Biochemist: Which surface of the target does this nanobody cover? The target is an HMA domain-containing protein from Spirochaetota.

Target sequence: MQEISLTLIKNSKSDLNRLNHTLENMEGLYEFNISKEENHLTAKIDQKLNAQHLINEINIHTGYKAF

Starting nanobody, numbered sequentially along the chain: QVQLVESGGGSVQAGGSLRLSCAASGNISNIITMGWFRQAPGKEREGVAALNVYTSSTYYADSVKGRFTVSLDNAKNTVYLQMNSLKPEDTALYYCAAARSANIRGRLDPSKYDYWGQGTQVTVSA

Predicted complex (target, then binder):
């Protein structure tokens, strides 16, 4: 199990409900925290999931930009 | 800082119902998960029900499925636990808890929660 940290950029298309849905349904993700400013995400993932895959899913589905 | 205040506890005969409330206040904008826990005398604290405040997804201990319902009123920042068909073994001190994280495999694990209320007593007599 691996911990990762991502920066989030919130904009007018960002949707916290979609972000939570995306993260809760992501195989290989076991825990996540979103900062109160919505600018930082930490996640605990297994070895078959990686940061770039997580970044891609966030960018596609949630309206946030992750990096 | 987050404050959680439980209410609605009391005494009821078996088969009865109670509704617990948990009012959340303070810096609650980063709370993802709200949960209900209970502890009977001489036993470890156990998870009862939990809810993701953004998705409204709910999770229950097997012992309460079909009898208990957790829900959220966003306008009041209040989480409820509707307890129906109560049994003497439901007697416990009930706690509201909140977490800044979502733990996909530990939604009913008390070690995953950051903030706790002081508890409200539920007593179910035969």
């Amino acid at each position: 199990m691996q911990e990762i940290s991502l920066t989030l950029i919130k904009n007018s298309k960002s949707d916290l409900n979609r972000l939570n849905h995306t993260l809760e349904n992501m195989e290989g993700l076991y825990e996540f925290n979103i900062s109160k400013e919505e600018n930082h995400l930490t996640a605990k993932i297994d070895q078959k999931l990686n940061a770039q895959h997580l970044i891609n899913e966030i960018n596609i589905h949630t309206g946030y930009k992750a990096f | 800082q987050v404050q959680l205040v439980e209410s609605g506890g009391g005494s009821v005969q078996a088969g009865g119902s109670l509704r617990l409330s948990c009012a959340a206040s303070g810096n609650i904008s980063n709370i993802i998960t709200m949960g209900w826990f209970r502890q009977a005398p001489g036993k470890e604290r156990e998870g009862v029900a939990a809810l993701n405040v953004y998705t409204s997804s709910t999770y229950y201990a097997d012992s309460v499925k079909g009898r208990f319902t957790v829900s959220l009123d966003n306008a009041k920042n209040t989480v409820y636990l509707q307890m129906n068909s109560l049994k003497p073994e439901d007697t416990a001190l009930y706690y509201c808890a909140a977490a800044r994280s979502a733990n996909i495999r530990g939604r009913l694990d008390p070690s995953k929660y950051d903030y706790w209320g002081q508890g409200t007593q539920v007593t179910v007599s035969a």

Structural biologist: It covers a helix and a neighbouring strand. The binder's CDR2 lies against the target's helix, from Leu16 to Glu24. CDR3 follows the strand from Tyr30 to Asn33, making backbone hydrogen bonds, and CDR1 touches the target's Phe32 and Lys36. All structures and outcomes here are computed rather than measured. Each variant is compared with the baseline, the best design so far.

Biochemist: What would you anticipate from Asn27Arg/Arg100Asp in the binder?

Structural biologist: A steep decline in predicted binding. In the baseline, Asn27 in CDR1 grazes the target's Lys36, and Arg100 in CDR3 makes a backbone-mediated hydrogen bond with its Asn33. The variant has no reliable placement, so neither charge change can be singled out.

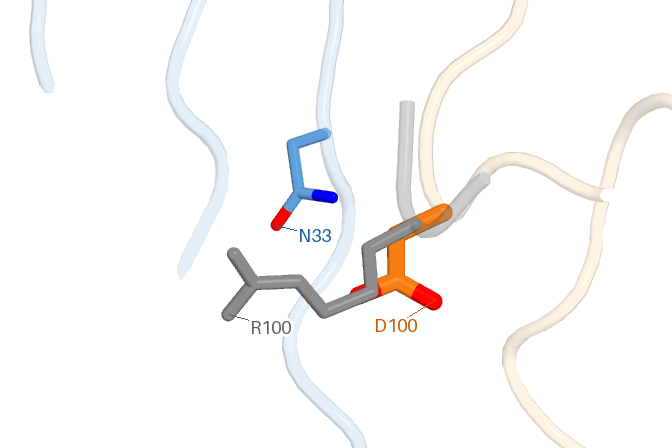
Arg100Asp beside the target's Asn33, with the old side chain gray, the new one orange and target residues blue. These views use one predicted model apiece and draw its polar contacts as dashes; the description keeps to bonds found in a majority of the models.

Biochemist: Would Asn103Tyr leave the nanobody binding any differently?

Structural biologist: Yes, far more strongly in the prediction, and this becomes the baseline. Asn103 in CDR3 hydrogen-bonds to the target's Glu31, whereas tyrosine packs against it, perhaps covering the strand better with its broad ring. The binder's Ser101 loses its packing on Glu31, but on the target's Glu24, Thr55 gains packing and Ser57 a hydrogen bond.

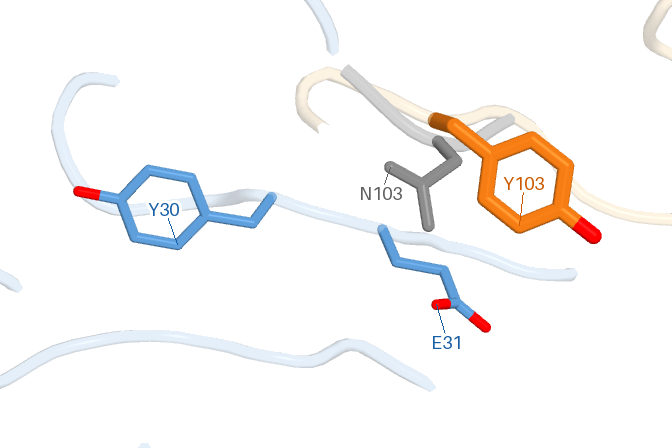
Asn103Tyr with the target's Tyr30 and Glu31.

Biochemist: Does Thr33Tyr favour or disfavour binding?

Structural biologist: It heavily disfavours modelled binding. Thr33 in CDR1 has no stable contact with the target. Tyrosine reaches the target's Glu24, packing and hydrogen-bonding there, and the binder's Arg107 gains a salt bridge to that glutamate. However, Asn52 and Thr55 lose their packing on it, and Thr55 its hydrogen bond. The new contacts apparently displace a better arrangement.

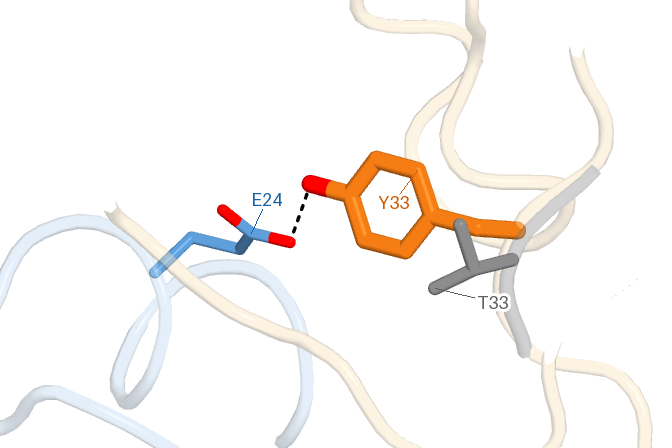
Thr33Tyr with the target's Glu24.

Biochemist: Does Thr33Tyr/Arg100Gln weaken or strengthen the association?

Structural biologist: It is predicted to weaken it greatly. No dependable pose emerges to show whether position 100 still bonds to the target's Asn33. Since Thr33Tyr is costly alone, this says little about the glutamine.

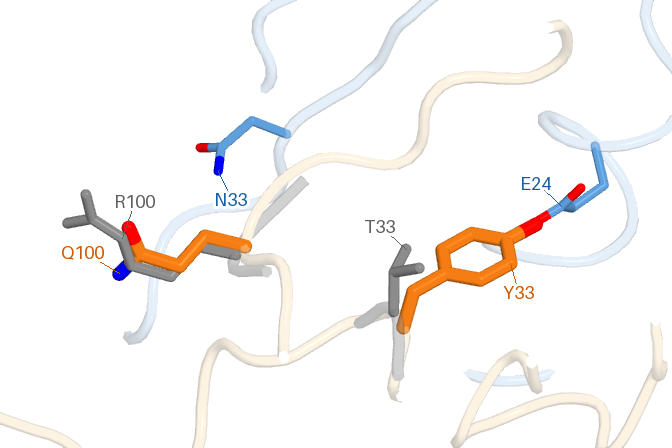
Thr33Tyr/Arg100Gln with the target's Glu24 and Asn33.

Biochemist: Does Tyr54Phe/Ser57Lys, in CDR2, reduce affinity?

Structural biologist: Yes, computed affinity falls sharply. Phenylalanine keeps the tyrosine's packing on the target's Leu16, Asn17 and Asn20. Lysine, despite its complementary charge, only brushes the target's Glu24, where serine makes a hydrogen bond. The binder's Tyr59 gains a bond to Glu24, but Thr55 loses its hold there. I suspect that disruption, although the substitutions are not separated.

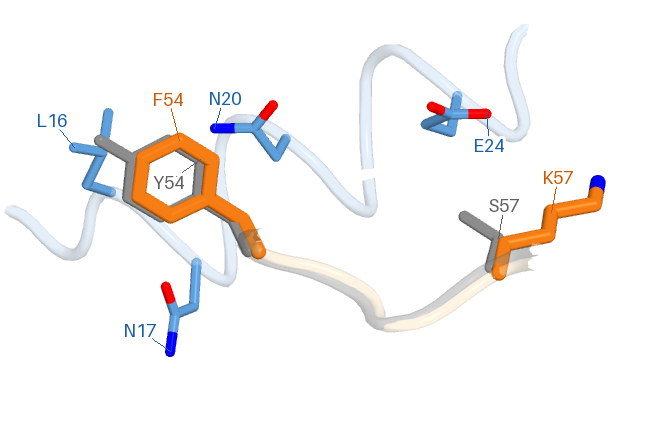
Tyr54Phe/Ser57Lys with the target's Leu16, Asn17, Asn20 and Glu24.

Biochemist: What do you expect from Asn52His/Tyr103Lys?

Structural biologist: A large decline in predicted binding. Asn52 in CDR2 hydrogen-bonds to the target's Asn20 and Glu24, while Tyr103 rests on its Glu31. The variant thus alters contacts with both helix and strand, and its position on the target is too uncertain to apportion blame.

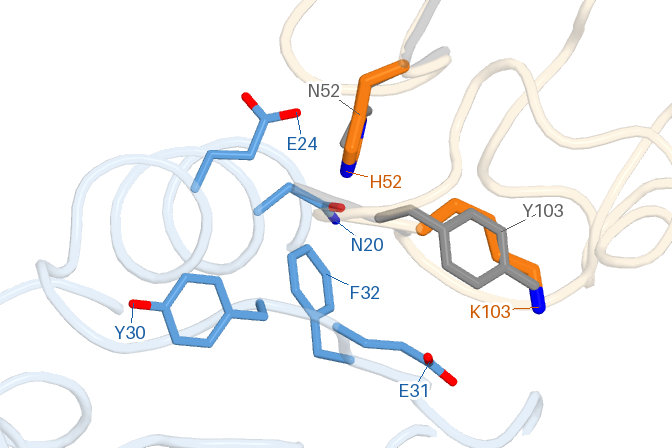
Asn52His/Tyr103Lys laid onto the baseline pose, with the target's Asn20, Glu24 and Tyr30 to Phe32.

Biochemist: Would Asn30Glu/Tyr54Thr change how it binds?

Structural biologist: Yes, it is expected to bind far more weakly. Asn30 in CDR1 packs against the target's Lys36, and Tyr54 against its helix. Glutamate could in principle pair with the lysine, while threonine offers much less surface than a ring, but there is no trustworthy pose to check either idea.

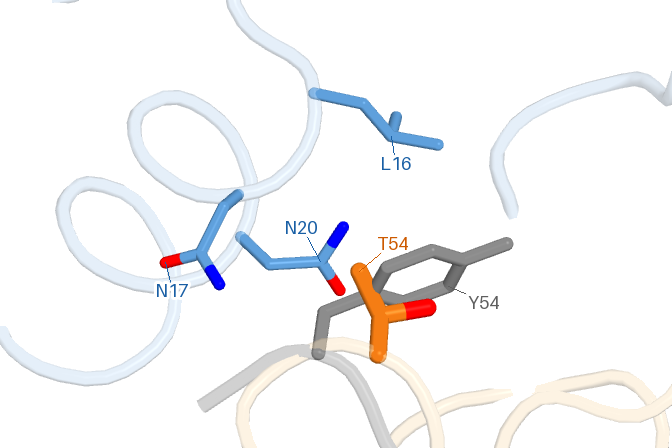
Tyr54Thr with the target's Leu16, Asn17 and Asn20.

Biochemist: How does Ile32Tyr/Ser57Asn bear on binding?

Structural biologist: It strongly disfavours it in the model. Ile32 in CDR1 packs on the target's Phe32. Tyrosine instead lies against the target's Asn20 and Ile34, hydrogen-bonding to the latter's backbone. Asn57 preserves the serine's bond to Glu24, so losing the hydrophobic contact with Phe32 is a plausible, though unproven, cause.

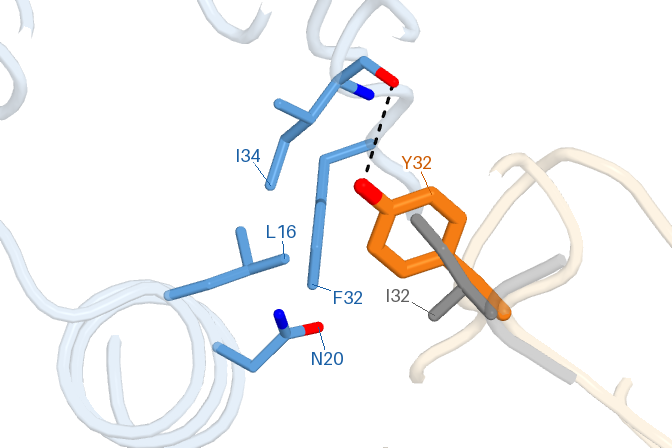
Ile32Tyr with the target's Leu16, Asn20, Phe32 and Ile34.

Biochemist: Is the association weaker or stronger with Ala99Ser/Tyr103Asn?

Structural biologist: Much weaker, by prediction. Neither alanine nor serine at CDR3 position 99 holds a contact. Asparagine gives up the ring's packing and merely skims the target's Tyr30 and Glu31. The binder's Ser101 regains Glu31, Ile104 shifts from the target's Glu24 to Phe32, and the binder's Lys112 approaches the target's like-charged Lys44. The drop fits the earlier advantage of tyrosine over asparagine.

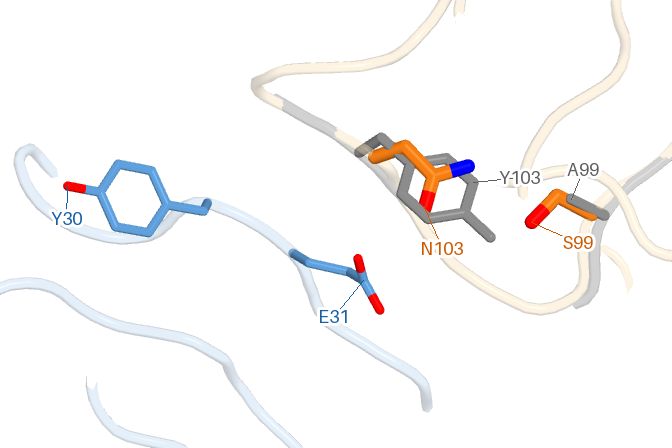
Ala99Ser/Tyr103Asn with the target's Tyr30 and Glu31.

Biochemist: Does Tyr54Lys lower affinity?

Structural biologist: Yes, predicted affinity drops a long way, and no convincing pose remains. The ring lies across the target's Leu16, Asn17 and Asn20, an uncharged patch that a flexible, charged lysine probably covers poorly.

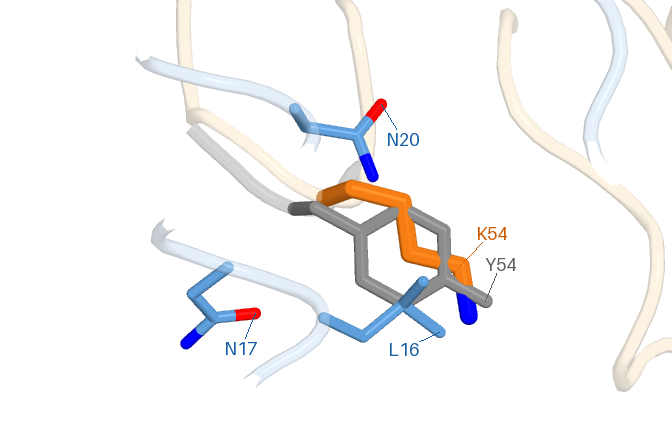
Tyr54Lys laid onto the baseline pose, with the target's Leu16, Asn17 and Asn20.

Biochemist: What outcome would you anticipate for Asn27Glu/Ile104Met?

Structural biologist: An improvement in predicted binding, making this the new baseline. Glu27, like the asparagine, hardly reaches the target's Lys36. Ile104 in CDR3 packs on the target's Glu24 and Tyr30, whereas methionine leaves Glu24 and extends along Leu29, Tyr30, Glu31 and Phe32, keeping the backbone hydrogen bond with Tyr30. Its flexible hydrophobic chain may suit the strand, but neither substitution is examined alone.

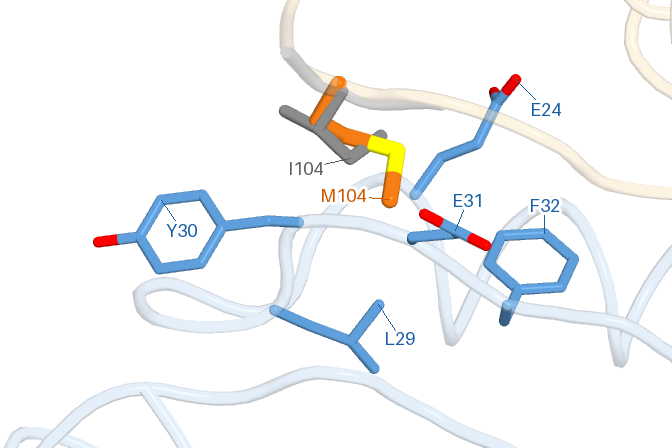
Ile104Met with the target's Glu24 and Leu29 to Phe32.

Biochemist: Would Thr55Tyr make any difference to binding?

Structural biologist: Yes, modelled binding is far weaker. Thr55 in CDR2 nestles against the target's Asn20, His21 and Glu24, and hydrogen-bonds to the glutamate. The variant cannot be placed with confidence; presumably a ring is too bulky so close to the helix.

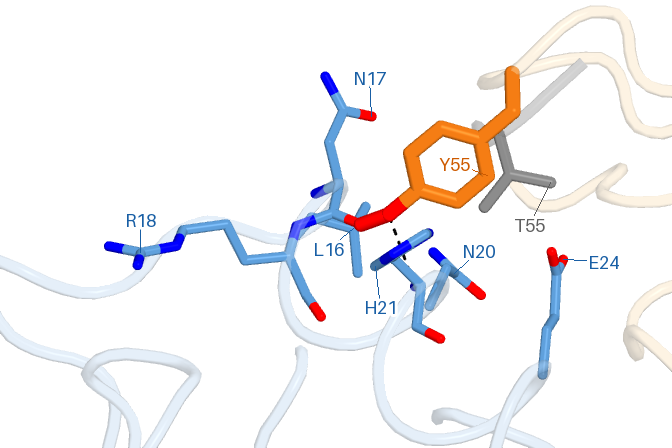
Thr55Tyr with the target's Leu16 to Arg18, Asn20, His21 and Glu24.

Biochemist: Is Asn52Lys favourable or unfavourable?

Structural biologist: Highly unfavourable for computed binding, with no settled pose. Asparagine's short amide can both donate and accept hydrogen bonds, and here it links the target's Asn20 and Glu24. Lysine complements the glutamate's charge but probably cannot reproduce that geometry.

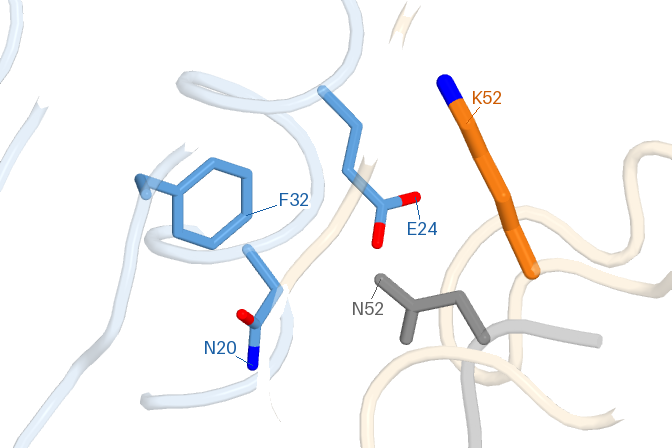
Asn52Lys with the target's Asn20, Glu24 and Phe32.

Biochemist: Does Ile32His/Ser101Arg weaken or strengthen the association?

Structural biologist: It greatly weakens the predicted association. Histidine retains the contact with the target's Phe32, adds Asn33 and Ile34, and bonds to the Ile34 backbone. Ser101 in CDR3 scarcely meets the strand, while arginine packs on it, forms salt bridges with the target's Glu3 and Glu31, and hydrogen-bonds to Thr42. The binder's Asn30 swaps Lys36 for a bond to Asn33, Asn52 loses its bond to Asn20, and Tyr54 leaves Asn17. Loosening the hold on the helix may outweigh the gains.

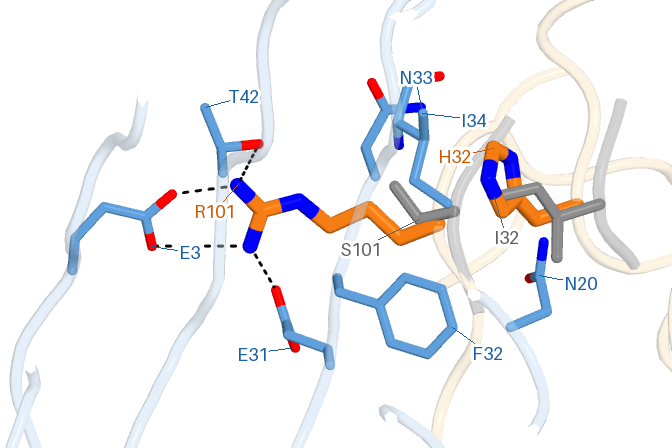
Ile32His/Ser101Arg with target residues including Glu3, Glu31, Phe32, Ile34 and Thr42.

Biochemist: Does Tyr103Asp reduce affinity?

Structural biologist: Yes, the predicted loss is large, and the pose becomes uncertain. Aspartate removes the ring that packs on the target's Glu31 and would put a negative charge near that glutamate, so lost packing and repulsion could both contribute.

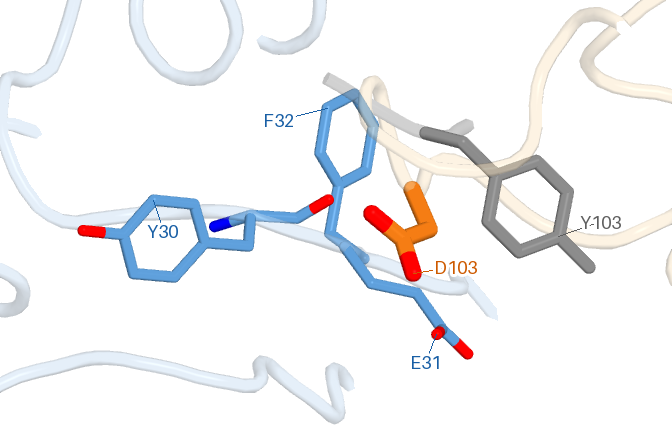
Tyr103Asp laid onto the baseline pose, with the target's Tyr30, Glu31 and Phe32.

Biochemist: What would you expect of Ile32Gln?

Structural biologist: A steep decline in modelled binding. Isoleucine's packing on the target's Phe32 gives way to glancing contacts with Asn20, Phe32, Asn33 and Ile34, and the binder's Asn52 loses its bond to Asn20. Together with the tyrosine and histidine variants, this suggests a preference for a compact, nonpolar side chain.

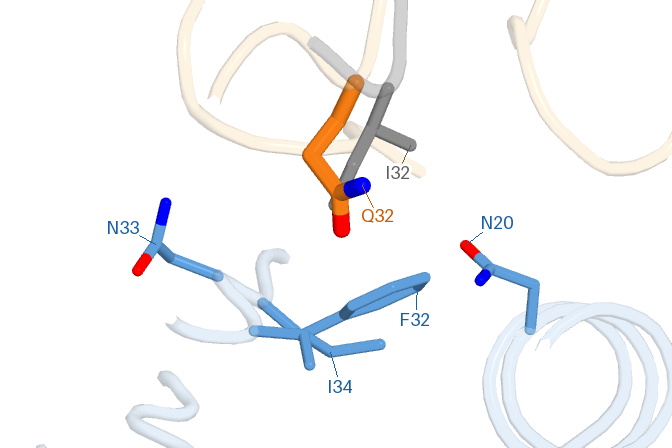
Ile32Gln with the target's Asn20, Phe32, Asn33 and Ile34.

Biochemist: Would Ser29Asp bind any differently?

Structural biologist: No, essentially no differently in the prediction, so the baseline stays. Serine and aspartate at this CDR1 position both only graze the target's Lys36, probably too loosely for the added charge to matter.

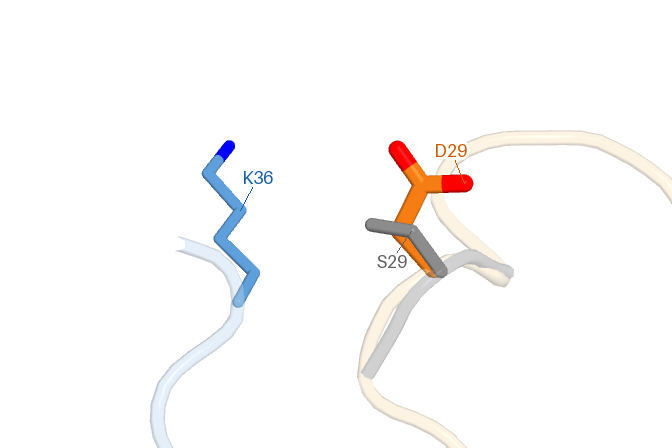
Ser29Asp with the target's Lys36.

Biochemist: Does Arg100Trp/Tyr103Asn favour or disfavour binding?

Structural biologist: It strongly disfavours predicted binding and yields no reliable pose. The baseline residues engage the target's Asn33 and Glu31, respectively. Asparagine at 103 already fares worse than tyrosine, so the tryptophan's own effect is unclear.

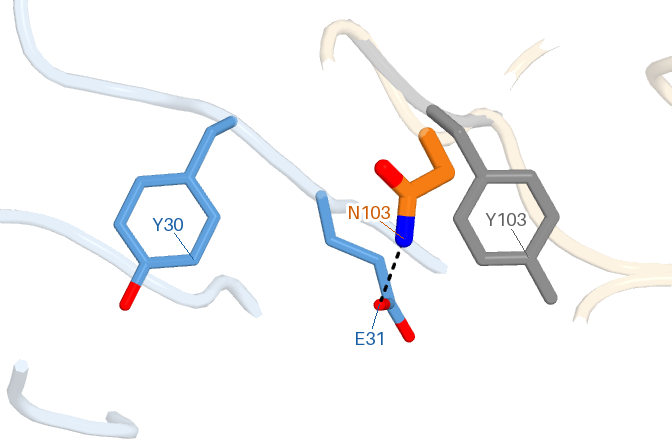
Tyr103Asn with the target's Tyr30 and Glu31.

Biochemist: Which design comes out best overall?

Structural biologist: The one carrying Asn27Glu/Asn103Tyr/Ile104Met. It is predicted to bind far better than the start, with a confidently modelled interface.

Its sequence is: QVQLVESGGGSVQAGGSLRLSCAASGEISNIITMGWFRQAPGKEREGVAALNVYTSSTYYADSVKGRFTVSLDNAKNTVYLQMNSLKPEDTALYYCAAARSAYMRGRLDPSKYDYWGQGTQVTVSA

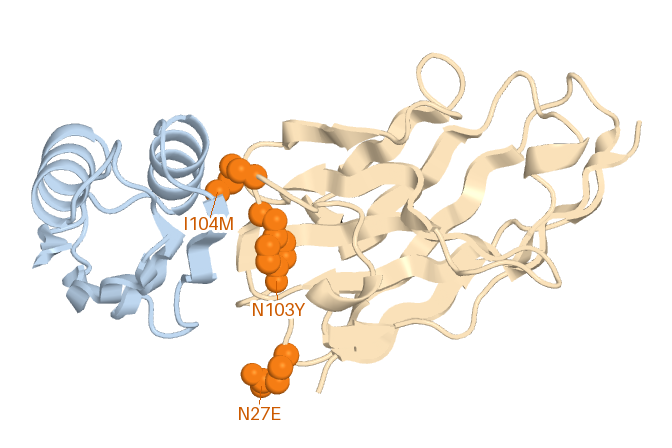
The final complex, with the target pale blue, the binder pale orange and side chains that differ from the start as orange spheres.

Biochemist: So what does this target want from a binder?

Structural biologist: The predictions favour holding the helix and strand together. Along the strand, the binder's Ala102 and Met104 pair backbones with the target's Phe32 and Tyr30, with Arg100 and Arg105 adding hydrogen bonds. Tyrosine at 103, packed on Glu31, is the best-supported gain. Methionine at 104 looks suitable, though it shares credit with Glu27, and the binder's Ile32 provides compact hydrophobic packing on Phe32.

On the helix, they favour small polar side chains, the binder's Asn52, Thr55 and Ser57, around the target's Glu24, and an aromatic ring at 54 over Leu16, Asn17 and Asn20. They argue against tyrosine at 33 or 55, lysine at 52 or 54, glutamine at 32 and aspartate at 103. Above all, they disfavour extra contacts, even salt bridges, that come at the expense of CDR2's hold on the helix.